Biochemist: This site on a YdhG-like domain-containing protein mixes aromatic rings with charged and polar groups, spread over strands and loops. How does a minibinder cover the rings while leaving the polar groups with partners or water?

The target sequence is: MTSTVDLYLDNLPDPWSRHTAEAVIIMIRESGALGEFIKWGSPYFSVNGRAVVKIHAAHDWIDVFFYRGSELRDPNELLGSEGKSSMRRVQIFRDQSVPDGVQDLIHQAIVHAERSGHSRDHE

The starting binder is: MKKTRREREREAFQRFLELYEEIDTSDEFDRELIKELLEVVKELSSRGYGAYRSYFKPYEEAIEAALQ

Predicted complex (target, then binder):
Amino acid sequence: MTSTVDLYLDNLPDPWSRHTAEAVIIMIRESGALGEFIKWGSPYFSVNGRAVVKIHAAHDWIDVFFYRGSELRDPNELLGSEGKSSMRRVQIFRDQSVPDGVQDLIHQAIVHAERSGHSRDHE
Amino acid sequence: MKKTRREREREAFQRFLELYEEIDTSDEFDRELIKELLEVVKELSSRGYGAYRSYFKPYEEAIEAALQ
Repeated sequence: MTSTVDLYLDNLPDPWSRHTAEAVIIMIRESGALGEFIKWGSPYFSVNGRAVVKIHAAHDWIDVFFYRGSELRDPNELLGSEGKSSMRRVQIFRDQSVPDGVQDLIHQAIVHAERSGHSRDHE
Repeated sequence: MKKTRREREREAFQRFLELYEEIDTSDEFDRELIKELLEVVKELSSRGYGAYRSYFKPYEEAIEAALQ
């Protein structure tokens, strides 16, 4: 049987959106054993109860949100502009493939989430 | 202080991210904060920048449903 995230993918009506979101989810799953959930109708992924990555799929775009995106090294300039929020996104426009560098961002995000958990648990 | 159009758009999207993150991670339903997020989303969806309308429409609909 499939996960709730797999059911989400099966129910995406647009083929490009479904394929592209699936590609990102495969990258996430290959990067670690994250908790998978649906929140606000969209997949989100956690390490030790800390949100790491969330995906919103629309007809013309896929957004990959990184909750601690401000902490990540981003040599390919995928994450966009600075601000008070730590949250950043990679935007994938219709008919594009997932940009090079997204998997590295996911790996870094997992490391940062694990590090924050250790600090709080120790305190 | 002078700001370009691109800088204003970037600031609006950063405000969206700040509100979204706070609401998404909160244990509490804060109706006033959610209304503020809706105002930001409506502004972004109204700009006539091609992808913004279709991009923010799903967020707008979800937020409206959460408010009733």

Structural biologist: The binder has three helices and initially uses the first and third. Helix 1 reaches target W40, K54, F65, R89 and the loop around S85, while helix 3 meets target W40, H56, W61 and D63, among others. All structures and binding outcomes here are computed predictions, not measurements. Each trial is compared with the working design, meaning the best so far.

Biochemist: What comes of swapping binder A to L at position 51 together with Y to F at position 55?

Structural biologist: Predicted affinity decreases. Both original residues lie in helix 3 against target W61, and binder Y55 also hydrogen-bonds to target D63. Phenylalanine lacks the hydroxyl for that bond, a plausible cost, but the variant has no reliable pose and neither swap is isolated. Both are dropped.

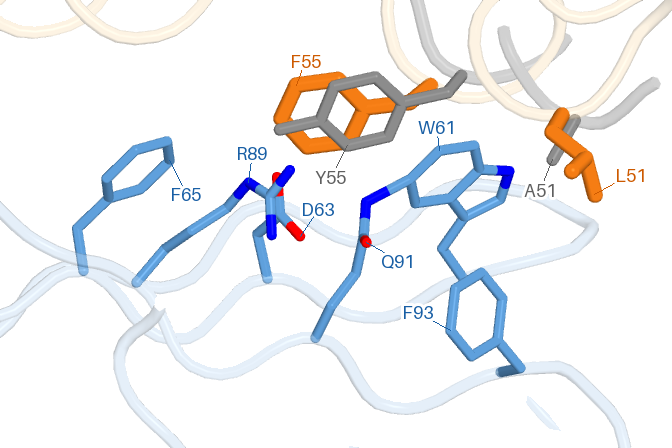
A to L at position 51 and Y to F at position 55, overlaid on the earlier pose, with old side chains gray, new ones orange and target residues, including W61 and D63, blue. These views use one predicted model apiece and draw its polar contacts as dashes; only those that persist from model to model count as bonds in the text.

Biochemist: And Y to W at position 52?

Structural biologist: Predicted affinity stays about the same. Binder Y52, in helix 3, rests against target W61. An indole might offer similar aromatic contact, but its placement is uncertain. Tyrosine stays.

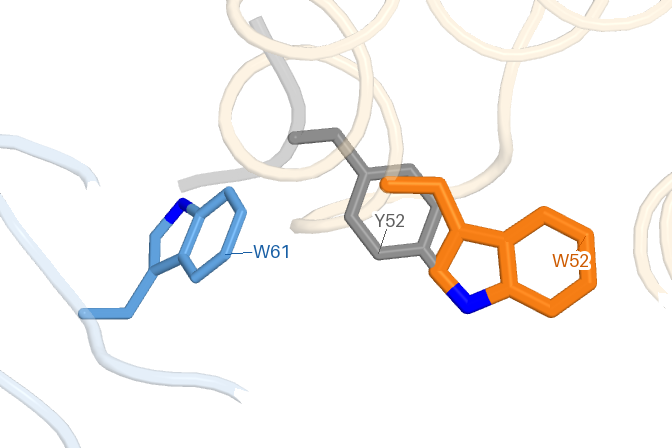
Y to W at position 52, beside target W61.

Biochemist: What about A to K at position 51?

Structural biologist: There is little change in predicted affinity. A long, charged side chain replaces the methyl next to target W61, so smallness seems not to be essential. Where the lysine goes is unresolved, and the working design keeps alanine.

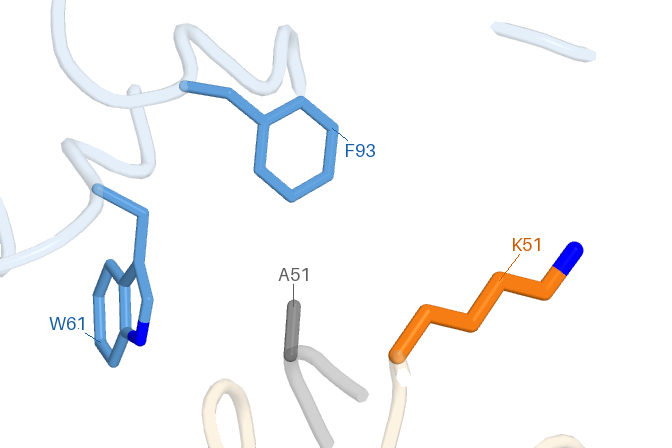
A to K at position 51, with target W61 and F93.

Biochemist: How does L to W at position 37 fare?

Structural biologist: Predicted affinity increases. The leucine, in helix 2, has no consistent target contact, whereas tryptophan reaches target W40, probably because its broad ring extends farther. Binder I34 also joins in against W40. Elsewhere, binder A51 meets target D60 and binder Y55 gains a backbone hydrogen bond with target H56, while helix 1 loses contacts with target S81 and K39. This swap is carried forward.

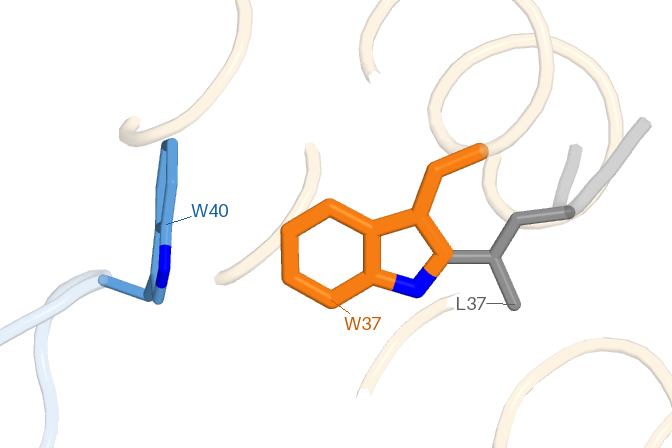
L to W at position 37, beside target W40.

Biochemist: What happens with E to Y at position 21?

Structural biologist: It decreases predicted affinity. Binder E21, in helix 1, hydrogen-bonds to target S85 and S86, including the S86 backbone. Tyrosine instead lies against target Y67 and M87. Binder I34 and W37 also lose target W40, although binder F29 gains it. The new packing apparently cannot repay these losses, so glutamate remains.

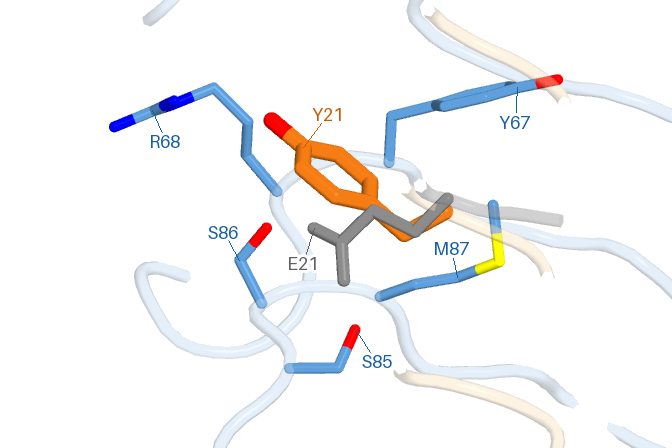
E to Y at position 21, with target Y67, S85, S86 and M87.

Biochemist: And F to H at position 13?

Structural biologist: Predicted affinity decreases here. Binder F13, in helix 1, lies against target R89, and histidine replaces that packing with a hydrogen bond. An exposed hydrogen bond competes with water and may be worth less than a phenyl ring against arginine. Binder I34 and W37 again lose target W40, so the cause need not be local. The swap is dropped.

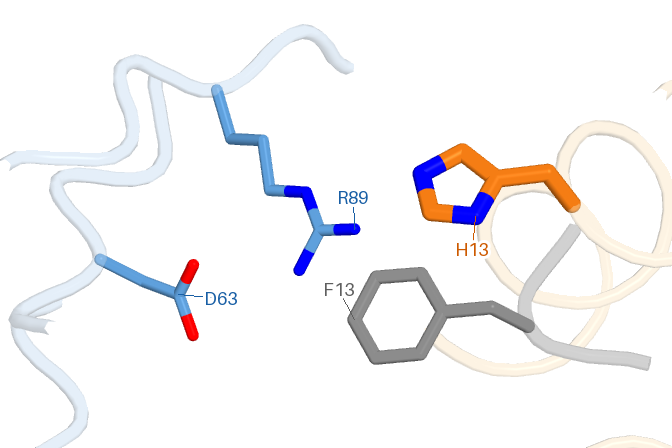
F to H at position 13, with target D63 and R89.

Biochemist: What does G to P at position 50 do?

Structural biologist: The result is a decrease in predicted affinity. Binder G50 sits in the loop before helix 3 without a lasting target contact, and the variant cannot be placed confidently, so contacts offer no explanation. Proline may forbid a turn that glycine allows. Glycine is kept.

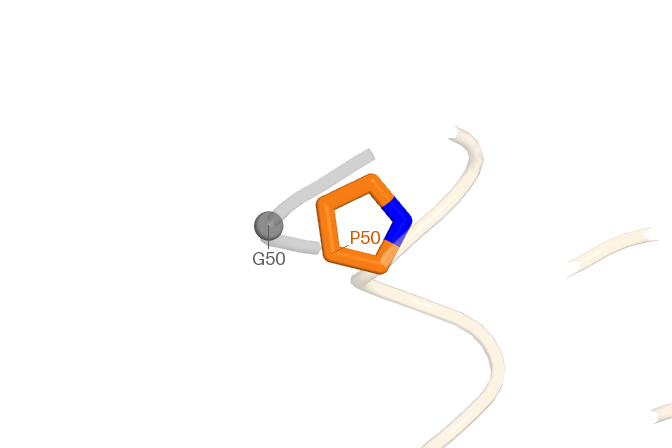
G to P at position 50, overlaid on the earlier pose, with no target residue near enough to draw.

Biochemist: How about E to T at position 21?

Structural biologist: Predicted affinity decreases. Threonine only grazes target M87 and makes none of glutamate's bonds to the serine loop. Binder P58 also loses target H56. Although threonine can hydrogen-bond, it is probably too short here, and the working design is unchanged.

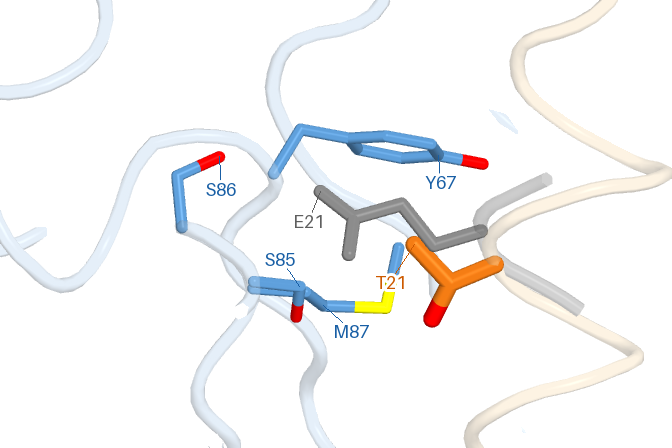
E to T at position 21, with target S85, S86 and M87.

Biochemist: And E to D at position 21?

Structural biologist: That too decreases predicted affinity. Aspartate keeps the charge but is one methylene shorter, and no dependable pose emerges. Together, the swaps here suggest that target S85 and S86 favor a carboxylate at glutamate's reach. Binder E21 stays.

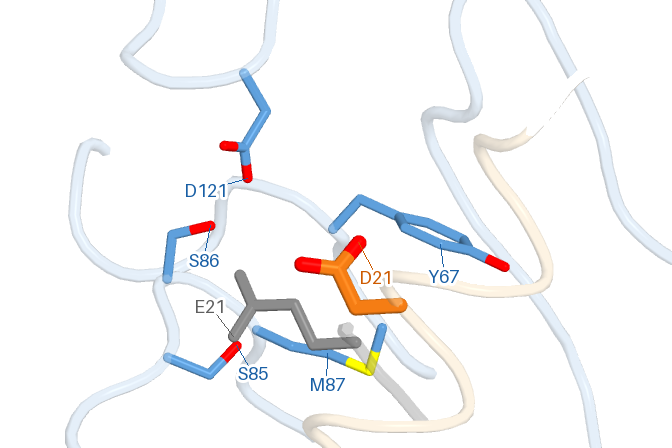
E to D at position 21, with target Y67, S85, S86 and M87.

Biochemist: What follows from F to Y at position 13?

Structural biologist: Predicted affinity decreases sharply. The ring that meets target R89 gains only a hydroxyl, yet the complex becomes too uncertain to read contacts from. Since histidine also does worse, the position may prefer a ring without polar groups. Phenylalanine is retained.

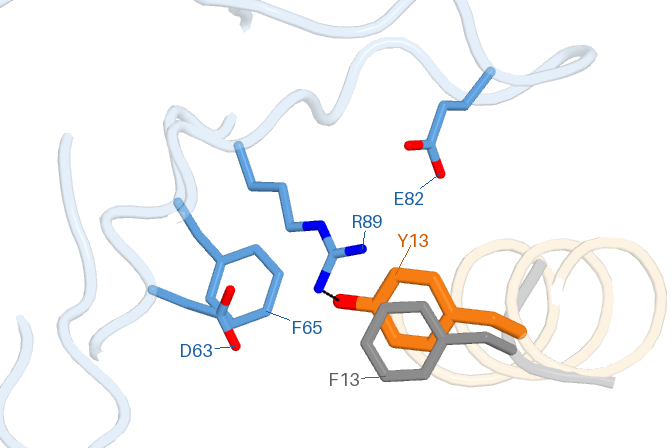
F to Y at position 13, with target D63, F65, E82 and R89.

Biochemist: What about A to N at position 51?

Structural biologist: This swap decreases predicted affinity and is dropped. In the working design, binder A51 touches target D60 and W61, but asparagine has no trustworthy placement. Neither bulk nor polarity alone explains it, because lysine is tolerated, albeit in the starting design.

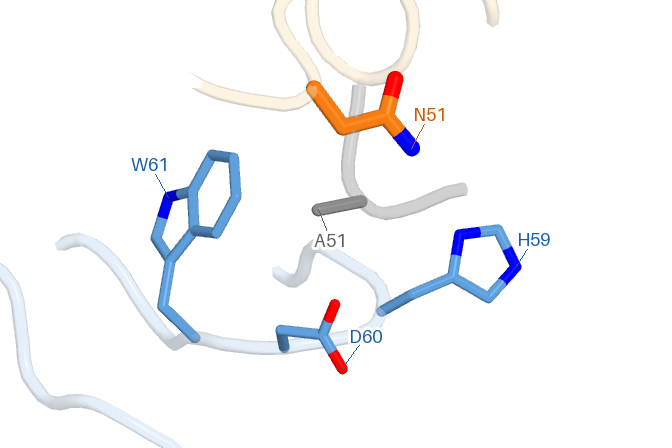
A to N at position 51, with target H59, D60 and W61.

Biochemist: How does A to T at position 62 turn out?

Structural biologist: Predicted affinity decreases. Binder A62, in helix 3, touches target W40, while threonine holds no stable contact. Binder I34 also loses W40, binder A51 loses target D60, and binder E21 loses its bond to the target S86 backbone. A beta-branched residue suits a helix less well and may shift the fit. Alanine stays.

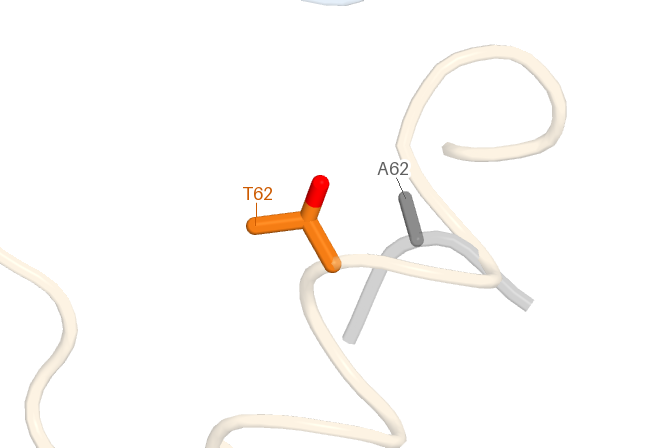
A to T at position 62, with the old binder overlaid on the new pose and no target residue near enough to draw.

Biochemist: And Y to F at position 52?

Structural biologist: A decrease in predicted affinity follows. Either ring lies against target W61, so that contact doesn't explain it. Binder Y55 gains target F65, but the binder loses E21's bond to the target S86 backbone, along with some helix 3 packing against target D60 and H56. Tyrosine and the tolerated tryptophan both carry a polar group, which perhaps matters here. Tyrosine is kept.

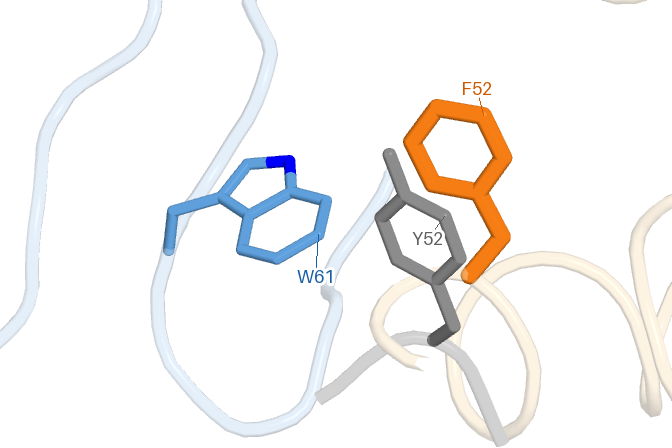
Y to F at position 52, beside target W61.

Biochemist: What comes of Y to L at position 20 together with W to F at position 37?

Structural biologist: Together they increase predicted affinity. Binder Y20, in helix 1, touches target W40, Y44 and K54 and hydrogen-bonds to Y44. Leucine instead settles against target K54 and M87, whose aliphatic stretches suit it. Binder F37 preserves the contact with target W40. Binder D24 gains packing with target Y67 and binder Y59 with target K54, while binder A51 loses target D60. The smaller side chains may allow a closer fit, but neither can take the credit alone. Both enter the working design.

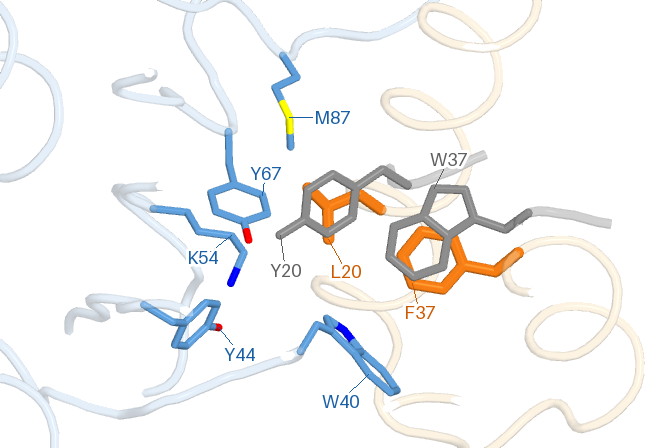
Y to L at position 20 and W to F at position 37, with target W40, Y44, K54 and M87.

Biochemist: What does Y to F at position 59 do?

Structural biologist: Predicted affinity increases. This helix 3 ring contacts target W40, K54 and H56 both before and after, so the contacts don't reveal why. The tyrosine shows no hydrogen bond to the target, and removing its hydroxyl may spare the cost of burying an unpaired polar group. The swap is carried forward.

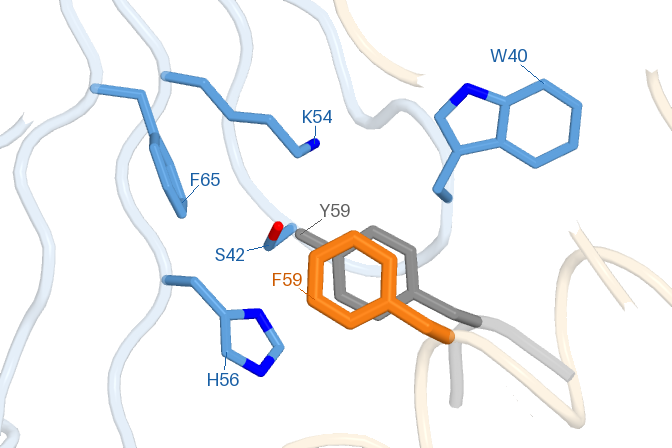
Y to F at position 59, with target W40, K54, H56 and F65.

Biochemist: And I to A at position 23 together with Y to W at position 52?

Structural biologist: There is a large decrease in predicted affinity. Binder I23, in helix 1, leans on target W40, and binder Y52 on target W61; the variant's arrangement is unresolved. The tryptophan swap alone is about neutral in the starting design, which points toward lost isoleucine packing. Still, the background differs and the alanine swap is never isolated. Neither is kept.

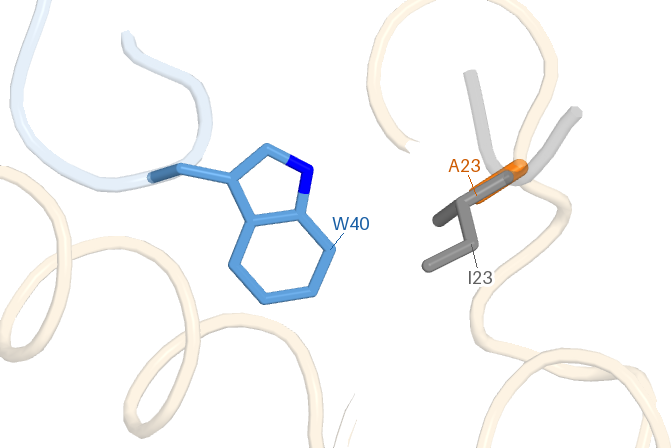
I to A at position 23, overlaid on the earlier pose, beside target W40.

Biochemist: Which design is best overall?

Structural biologist: The one carrying L20, F37 and F59. Its predicted affinity is far above the starting design's, and its modelled interface is moderately confident.

Its sequence is: MKKTRREREREAFQRFLELLEEIDTSDEFDRELIKEFLEVVKELSSRGYGAYRSYFKPFEEAIEAALQ

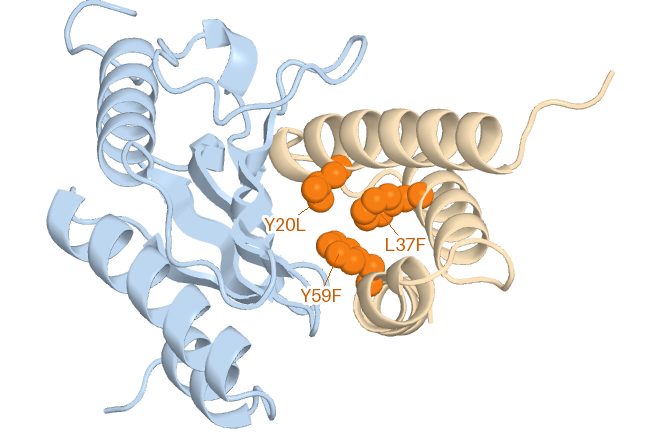
The whole final complex, with the target pale blue, the binder pale orange and side chains that differ from the start as orange spheres.

Biochemist: So what does this target want from a binder?

Structural biologist: The predictions favor nonpolar side chains from all three helices around target W40, supplied by binder I23, I34, F37, F59, A62, I63 and A66. Within that cluster they favor an aromatic at 37, phenylalanine over tyrosine at 59, and alanine over threonine at 62. Along helix 1, binder F13 offers a plain ring to target R89, while the leucines at 17 and 20 cover target F65, K54 and M87. In helix 3, binder A51, Y52 and Y55 cover target W61.

Polar groups appear to suit places where they reach partners: binder E21 with target S85 and S86, binder D24 with target W40 and Y67, and binder Y55 with target D63. The predictions argue against shortening or replacing the glutamate at 21, polar rings at 13, proline at 50, asparagine at 51 and phenylalanine at 52. Less certainly, since the evidence comes from paired swaps, they favor keeping the bulk of isoleucine at 23 and the tyrosine hydroxyl at 55.